The target is the archaeal signal recognition particle 19 kDa protein.

Target sequence: MVVWPSNIDSTKSRSEGRKISLKDSVKSPKPKELIEAAKELGILISVEEKSYPSNWWQEKTRIIVLKSKRKIELLKELASKIKEIRMRKRQ

Starting nanobody, numbered sequentially along the chain: QVQLVESGGGLVQAGGSLRLSCAASGRTEIILATGWFRQAQGKEREFVATINLVNGRTYYTNSVKGRFTISRDDATNTVYLQMNSLKPEDTAIYYCAASQTADPRLFHRPDAYKYWGQGTQVTVSS

The two are predicted to dock like this:
């Protein structure tokens, strides 16, 4: 299952790629946070980096995760895990 | 992006031991597996061992099982290959390699590894 940071981003509209409600989303998730969350959940399969020749200033990171349950539930877990990680780092 | 630096190679008598180190720097968060390949003169590069950095599971080629141990130190982003009971057949250049996949079905394939170290010579004399 492919996951983009925008899929769980509360600053994005659904047309911009958000797949879950604003309440369940996290503000501006970074690729590093998404990778860390997927590692902690034990579902991380791979990391893909994209570079577009015509858009060289845009670097895009997505992850591939094990689809152990419904896509929406996995997205909510990833967002929740990022919130937990952020709370731990504030201490 | 990611840089890998190997160390610990050298000359050793058969039956001896060596420990190889692979230190990673740069964007290490994207590296999900780190492994070792070796290439003897006149032969193709072959898989030796890989550690899955997501779950800690280790994988070995059959000829080194029971003799080689791959391990990691996450605090220093370093992976080790402890090589015991060395044989002349283990003589090769050993390469550290890093992958953005944690899929173990791909760990034996050199093309699954985007980042490579410079290689370190291991020579085992009889």
């Amino acid at each position: 299952m492919v996951v983009w940071p925008s899929n769980i981003d509360s600053t994005k509209s659904r047309s911009e790629g958000r797949k879950i409600s604003l309440k369940d989303s996290v503000k501006s998730p970074k690729p590093k946070e998404l990778i860390e969350a997927a590692k902690e959940l034990g579902i991380l399969i791979s990391v893909e980096e994209k570079s577009y020749p015509s858009n060289w200033w845009q670097e895009k990171t997505r992850i591939i995760v094990l689809k152990s349950k419904r896509k929406i539930e996995l997205l909510k877990e990833l967002a929740s895990k990022i919130k937990e990680i952020r709370m731990r780092k504030r201490q | 992006q990611v840089q890998l630096v190997e160390s610990g190679g050298g000359l050793v008598q058969a039956g001896g031991s060596l420990r190889l180190s692979c230190a990673a720097s740069g964007r290490t968060e994207i590296i999900l597996a780190t492994g070792w390949f070796r290439q003897a003169q006149g032969k193709e590069r072959e898989f030796v061992a890989t550690i899955n950095l997501v779950n800690g599971r280790t994988y070995y080629t059959n000829s080194v099982k029971g003799r080689f141990t791959i391990s990691r130190d996450d605090a220093t982003n370093t992976v080790y290959l402890q090589m015991n009971s060395l044989k002349p057949e283990d003589t090769a250049i050993y390469y550290c390699a890093a992958s953005q996949t944690a899929d173990p079905r791909l760990f034996h394939r050199p093309d699954a590894y985007k980042y490579w170290g410079q290689g370190t010579q291991v020579t085992v004399s009889s």

The complexes described here were modelled, so both the structures and the binding outcomes are predictions rather than measurements.

## Variant 1: R27Q and A102P

Mutating the starting design with R27Q in CDR1 and A102P in CDR3 lowered predicted affinity. R27 had formed a salt bridge with target E49, whereas the neutral glutamine only grazed E49 and T61. A102 had made a backbone hydrogen bond to target I45, and this vanished with proline, which has no amide hydrogen to donate. Either loss could have outweighed the contacts gained by binder E29, Q100 and T101.

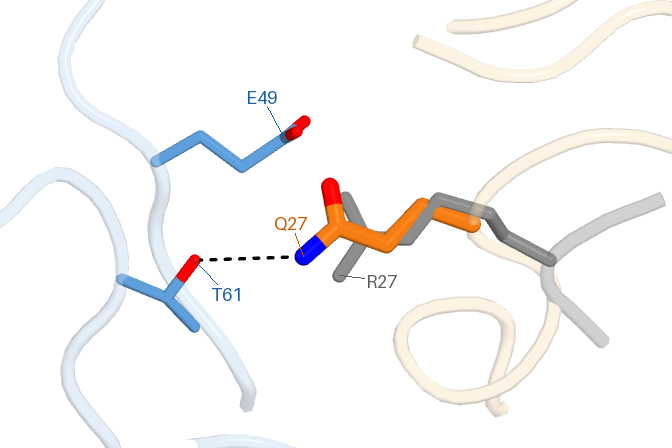
R27Q near target E49 and T61, with the old side chain gray, the new one orange and target residues blue. Dashes in these pictures mark polar contacts in a single prediction; only those that persist from model to model count as bonds in the text.

## Variant 2: D111E

D111E in CDR3 left predicted affinity essentially unchanged. Neither acidic side chain made steady contact with the target, and the starting design remained the reference.

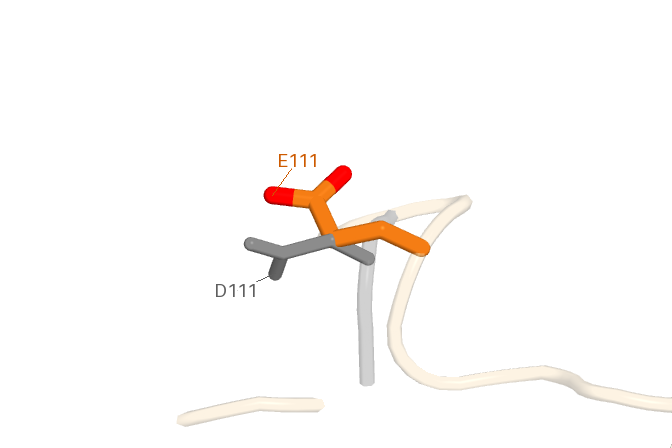
D111E, with no target residue close enough to draw.

## Variant 3: I30L

With I30L in CDR1, the modelled interaction was about as strong as before. Isoleucine had rested against target V47; leucine lay against E49 instead, and binder E29 gained contact with target I35. This looked like an even trade, and the mutation was not kept.

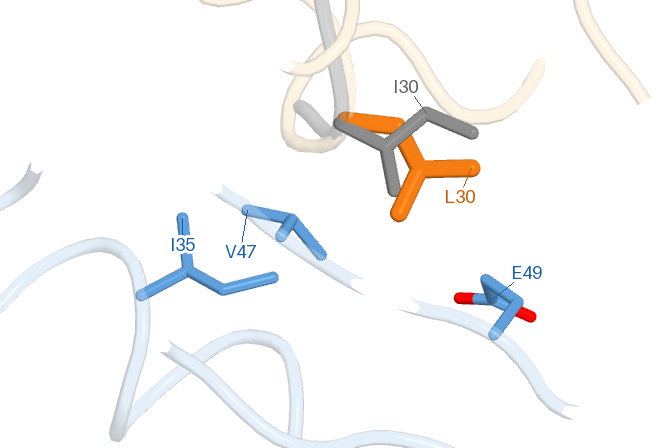
I30L beside target I35, V47 and E49.

## Variant 4: Q100Y and D103V

The CDR3 pair Q100Y and D103V was disfavored by the calculation. Q100 had bonded to the backbone of target V47 through both its main chain and its side chain. Tyrosine kept only the main-chain bond, a plausible cost, although position 103, which just brushed target I45 before and after, may also have contributed.

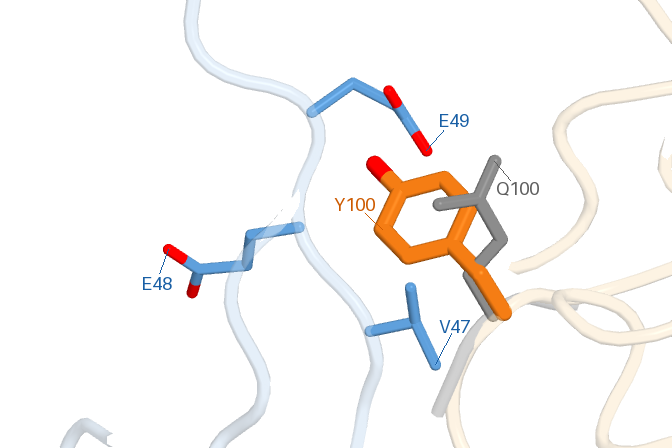
Q100Y next to target V47, E48 and E49.

## Variant 5: R27Y and Q100W

The variant carrying R27Y and Q100W was predicted to bind far worse. It could not be placed reliably on the target, so its contacts are unknown. It gave up the charge that had paired with target E49 and the amide that had bonded to V47, but the two effects could not be separated.

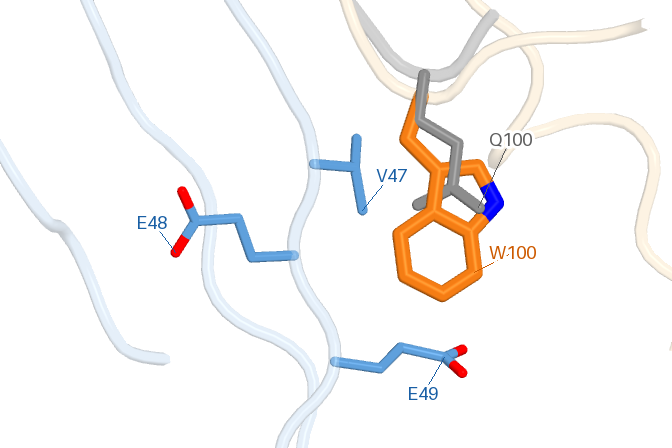
Q100W with target V47, E48 and E49.

## Variant 6: V54L

V54L in CDR2 raised predicted affinity. Valine had hardly reached target L44, while the longer leucine settled against both L44 and K39. Lysine has a hydrocarbon stretch beneath its charged tip, so leucine probably covered more nonpolar surface. This variant became the reference.

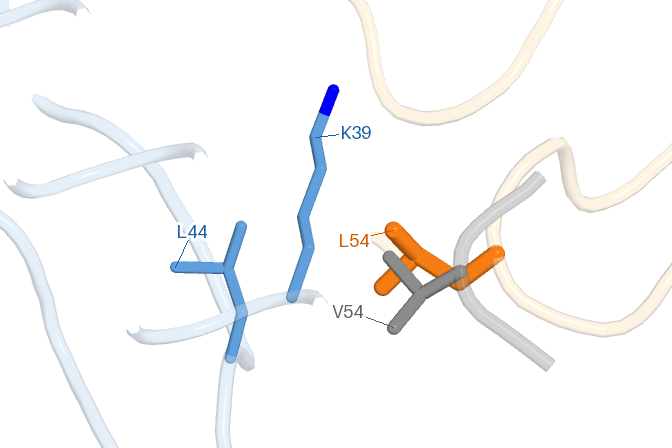
V54L beside target K39 and L44.

## Variant 7: E29W and A102I

Adding E29W in CDR1 and A102I in CDR3 strengthened the modelled interaction. Like the glutamate, W29 lay against K32 in the target's helix and hydrogen-bonded through its backbone to K39, but it offered a broad ring to the lysine chain. I102 retained the backbone bond to target I45 and added hydrophobic packing against that residue. Either mutation may have supplied the gain, which came despite binder I30 loosening from target V47. Both were carried into the reference.

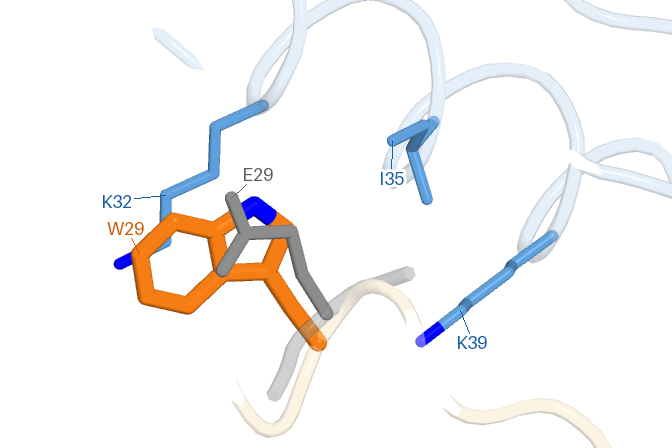
E29W near target K32, I35 and K39.

## Variant 8: L54W and Y115H

Predicted affinity fell sharply with L54W in CDR2 and Y115H in CDR3. W54 still contacted target K39 but exchanged L44 for G42, and binder W29 lost its hydrogen bond to K39, although I30 regained target V47. The ring may have been too bulky for the space leucine filled. H115 also gave up tyrosine's faint contact with target E49.

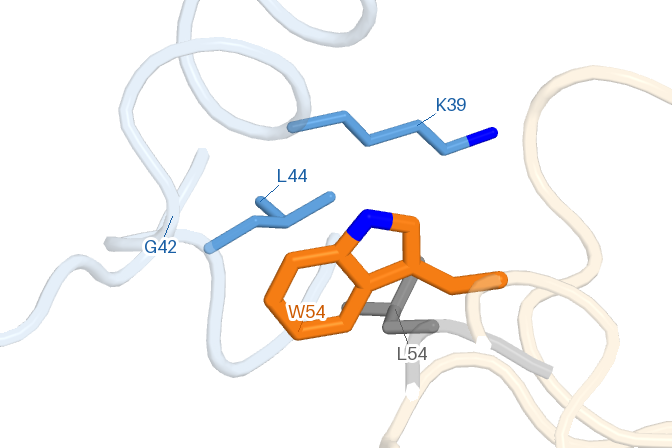
L54W with target K39, G42 and L44.

## Variant 9: R105E and A112G

R105E and A112G, both in CDR3, made no appreciable difference to predicted binding. Neither position engaged the target steadily before or after, which may explain why even a charge reversal was tolerated. Binder I30 and T101 gained packing on target V47 and S46, respectively, but the reference stayed the same.

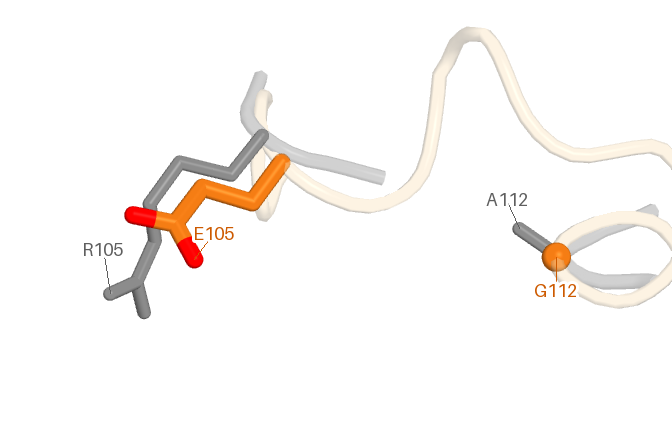
R105E and A112G, with no target residue near enough to show.

## Variant 10: W29Q and I30M

The calculation strongly disfavored W29Q with I30M. Q29 only skimmed target K32, I35 and K39, losing tryptophan's packing and backbone hydrogen bond. M30 sat more closely against target V47 and E49 than isoleucine had, so the weakened hold on the helix was the likelier cause.

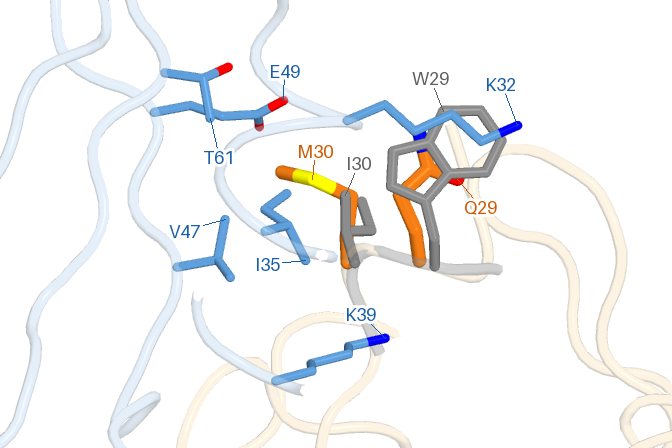
W29Q and I30M among target K32, I35, K39, V47, E49 and T61.

## Variant 11: T28Q

T28Q in CDR1 was predicted to bind worse than the reference. Neither residue had a steady contact with the target, so the contacts did not explain the result.

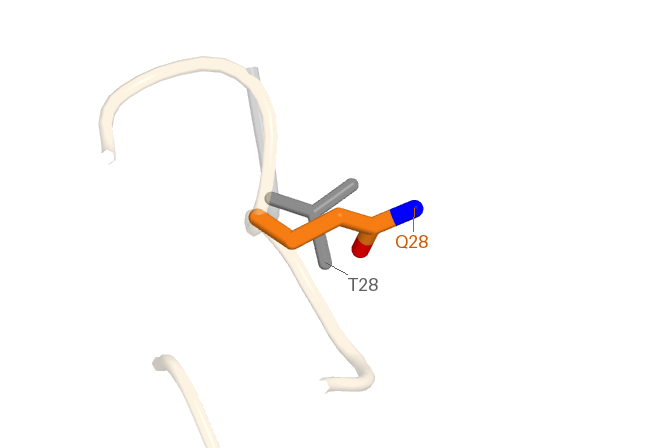
T28Q, with no target residue within drawing range.

## Variant 12: L32I and K114G

Combining L32I in CDR1 with K114G in CDR3 gave much lower predicted affinity and no dependable binding orientation. Binder L32 had nestled against target L44, S46 and V47, and isoleucine, which branches nearer the backbone, may have fitted poorly there. K114 had only lightly touched target E49, but its removal took a positive charge from beside that acid and could also have mattered.

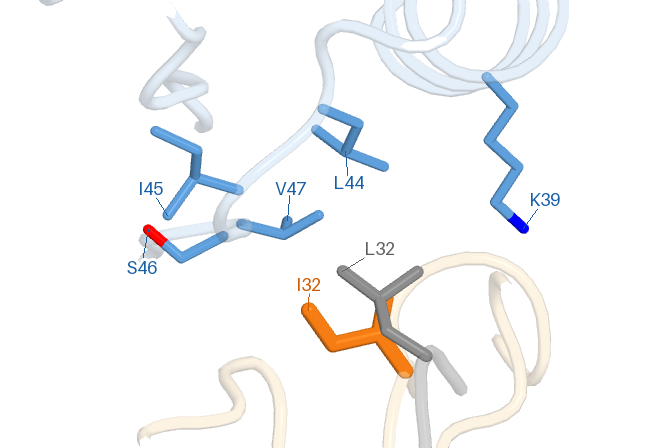
L32I with target K39, L44, I45, S46 and V47.

## Variant 13: Q100W and I102Y

The modelled interaction became far weaker with Q100W and I102Y, and the pose was too uncertain to interpret. In the reference, Q100 and I102 had hydrogen-bonded to and packed against V47 and I45, respectively, along the target's strand. Large rings may have obstructed this close approach. Both variants containing Q100W lacked a reliable pose, though each carried another mutation.

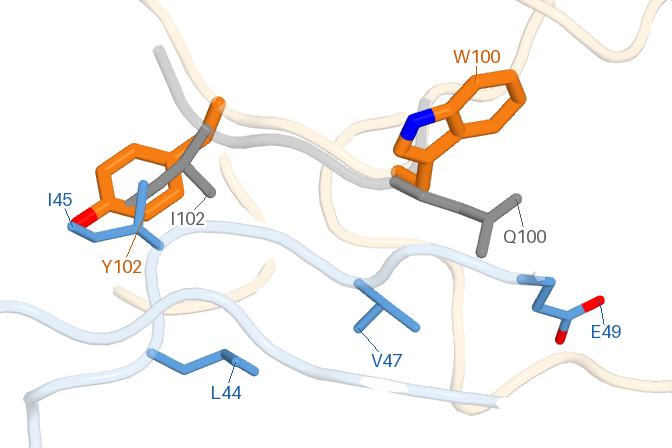
Q100W and I102Y with target L44, I45, V47 and E49.

## Variant 14: W29Y and L54F

W29Y together with L54F was predicted to bind much worse. Y29 lay against target K32 and I35 but lacked the backbone bond to K39. F54 contacted target K39 and G42 and left L44, just as W54 had. This repeated shift suggested that aromatic rings suited position 54 poorly, although neither was tested alone.

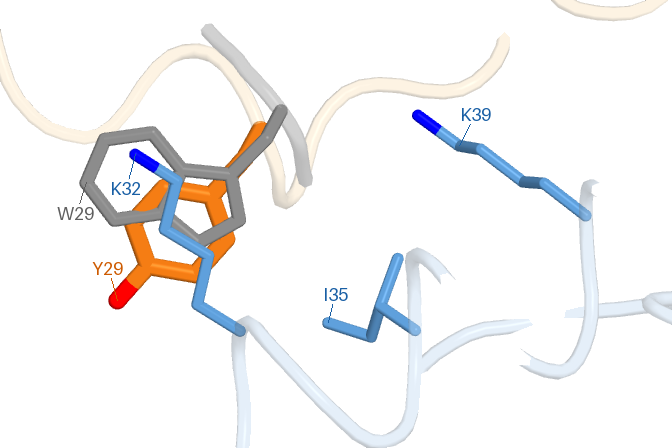
W29Y beside target K32, I35 and K39.

## Variant 15: I30L and A112G

I30L combined with A112G was favored by the calculation. I30 had been making only glancing contacts with target I35, V47 and E49, whereas L30 packed against E49. G112 stayed clear of the target, but binder T101 gained a hydrogen bond to the backbone of target I45, perhaps through a small adjustment of CDR3.

Each mutation had appeared earlier in a variant with no predicted gain, so the benefit may have depended on their pairing or on the mutations already adopted. Both joined the reference.

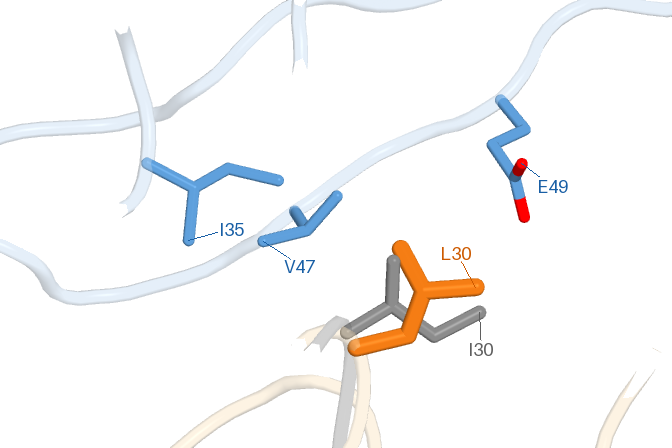
I30L near target I35, V47 and E49.

## Variant 16: T101R

T101R in CDR3 caused a large drop in predicted affinity. Threonine had packed against target S46 and hydrogen-bonded to both S46 and the backbone of I45. Arginine kept only the packing, while binder Q100 and I102 lost their own packing on target V47 and I45. A short side chain with a hydroxyl close to the backbone apparently let this whole segment sit snugly on the strand.

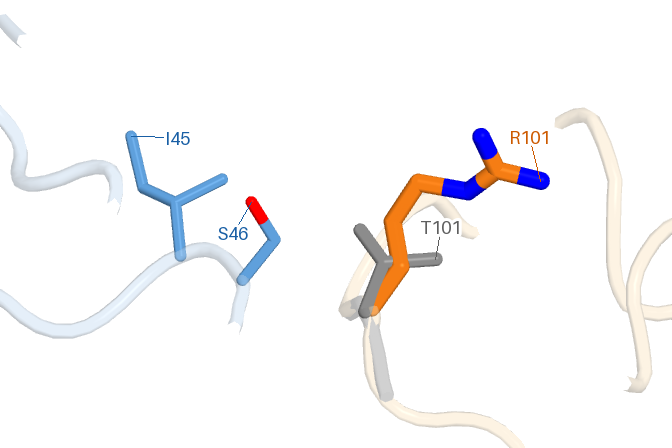
T101R next to target I45 and S46.

## Variant 17: Q100S and K114D

With Q100S and K114D, predicted affinity was far lower. S100 preserved glutamine's hydrogen bonds and packing with target V47. K114, however, formed a salt bridge with target E49 in this reference, and D114 made no steady contact. Swapping an attractive charge for a repulsive one was the more likely cause, though a cost from serine could not be excluded. Neither mutation was kept.

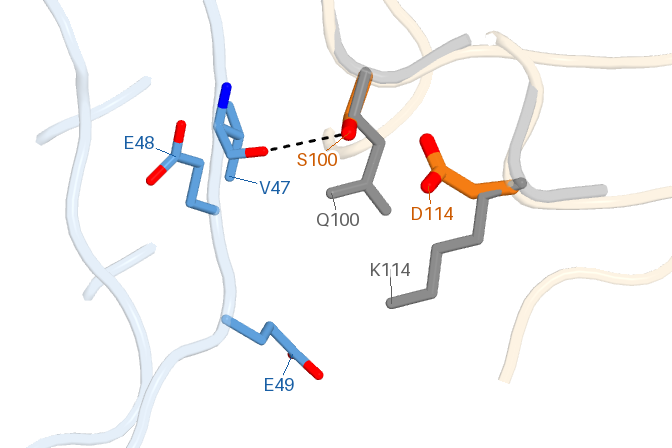
Q100S and K114D with target V47, E48 and E49.

## The final design

Variant 15 was the best overall. It carried E29W, I30L, V54L, A102I and A112G and was predicted to bind far better than the starting nanobody, with a confidently modelled interface.

Final sequence: QVQLVESGGGLVQAGGSLRLSCAASGRTWLILATGWFRQAQGKEREFVATINLLNGRTYYTNSVKGRFTISRDDATNTVYLQMNSLKPEDTAIYYCAASQTIDPRLFHRPDGYKYWGQGTQVTVSS

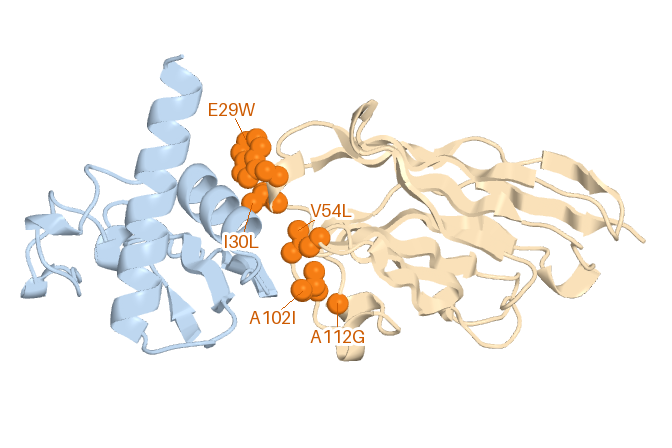
The final complex, with the target pale blue, the binder pale orange and side chains that differ from the start as orange spheres.

## What this target wants from a binder

The predictions favored a CDR3 lying closely along the target strand from I45 to E49. Binder Q100 and I102 paired their backbones with target V47 and I45, and I102 added hydrophobic packing. Between them, position 101 called for a small hydrogen-bonding side chain such as threonine. A positive charge near target E49 also appeared useful, supplied by binder R27 at the start and K114 at the end.

Around this strand, the predictions favored nonpolar side chains of the appropriate size. Binder W29 rested on target K32 and bonded through its backbone to K39. Leucines filled the other sites: binder L30 against target E49, L32 against L44 and S46, and L54 against K39 and L44.

On the binder, the calculations argued against arginine at 101 and glutamine at 28. With less certainty, because the mutations came in pairs, they also argued against aromatic rings at 54 and 100, proline or tyrosine at 102, isoleucine at 32, glutamine or tyrosine in place of W29, and the loss or reversal of positive charge near target E49.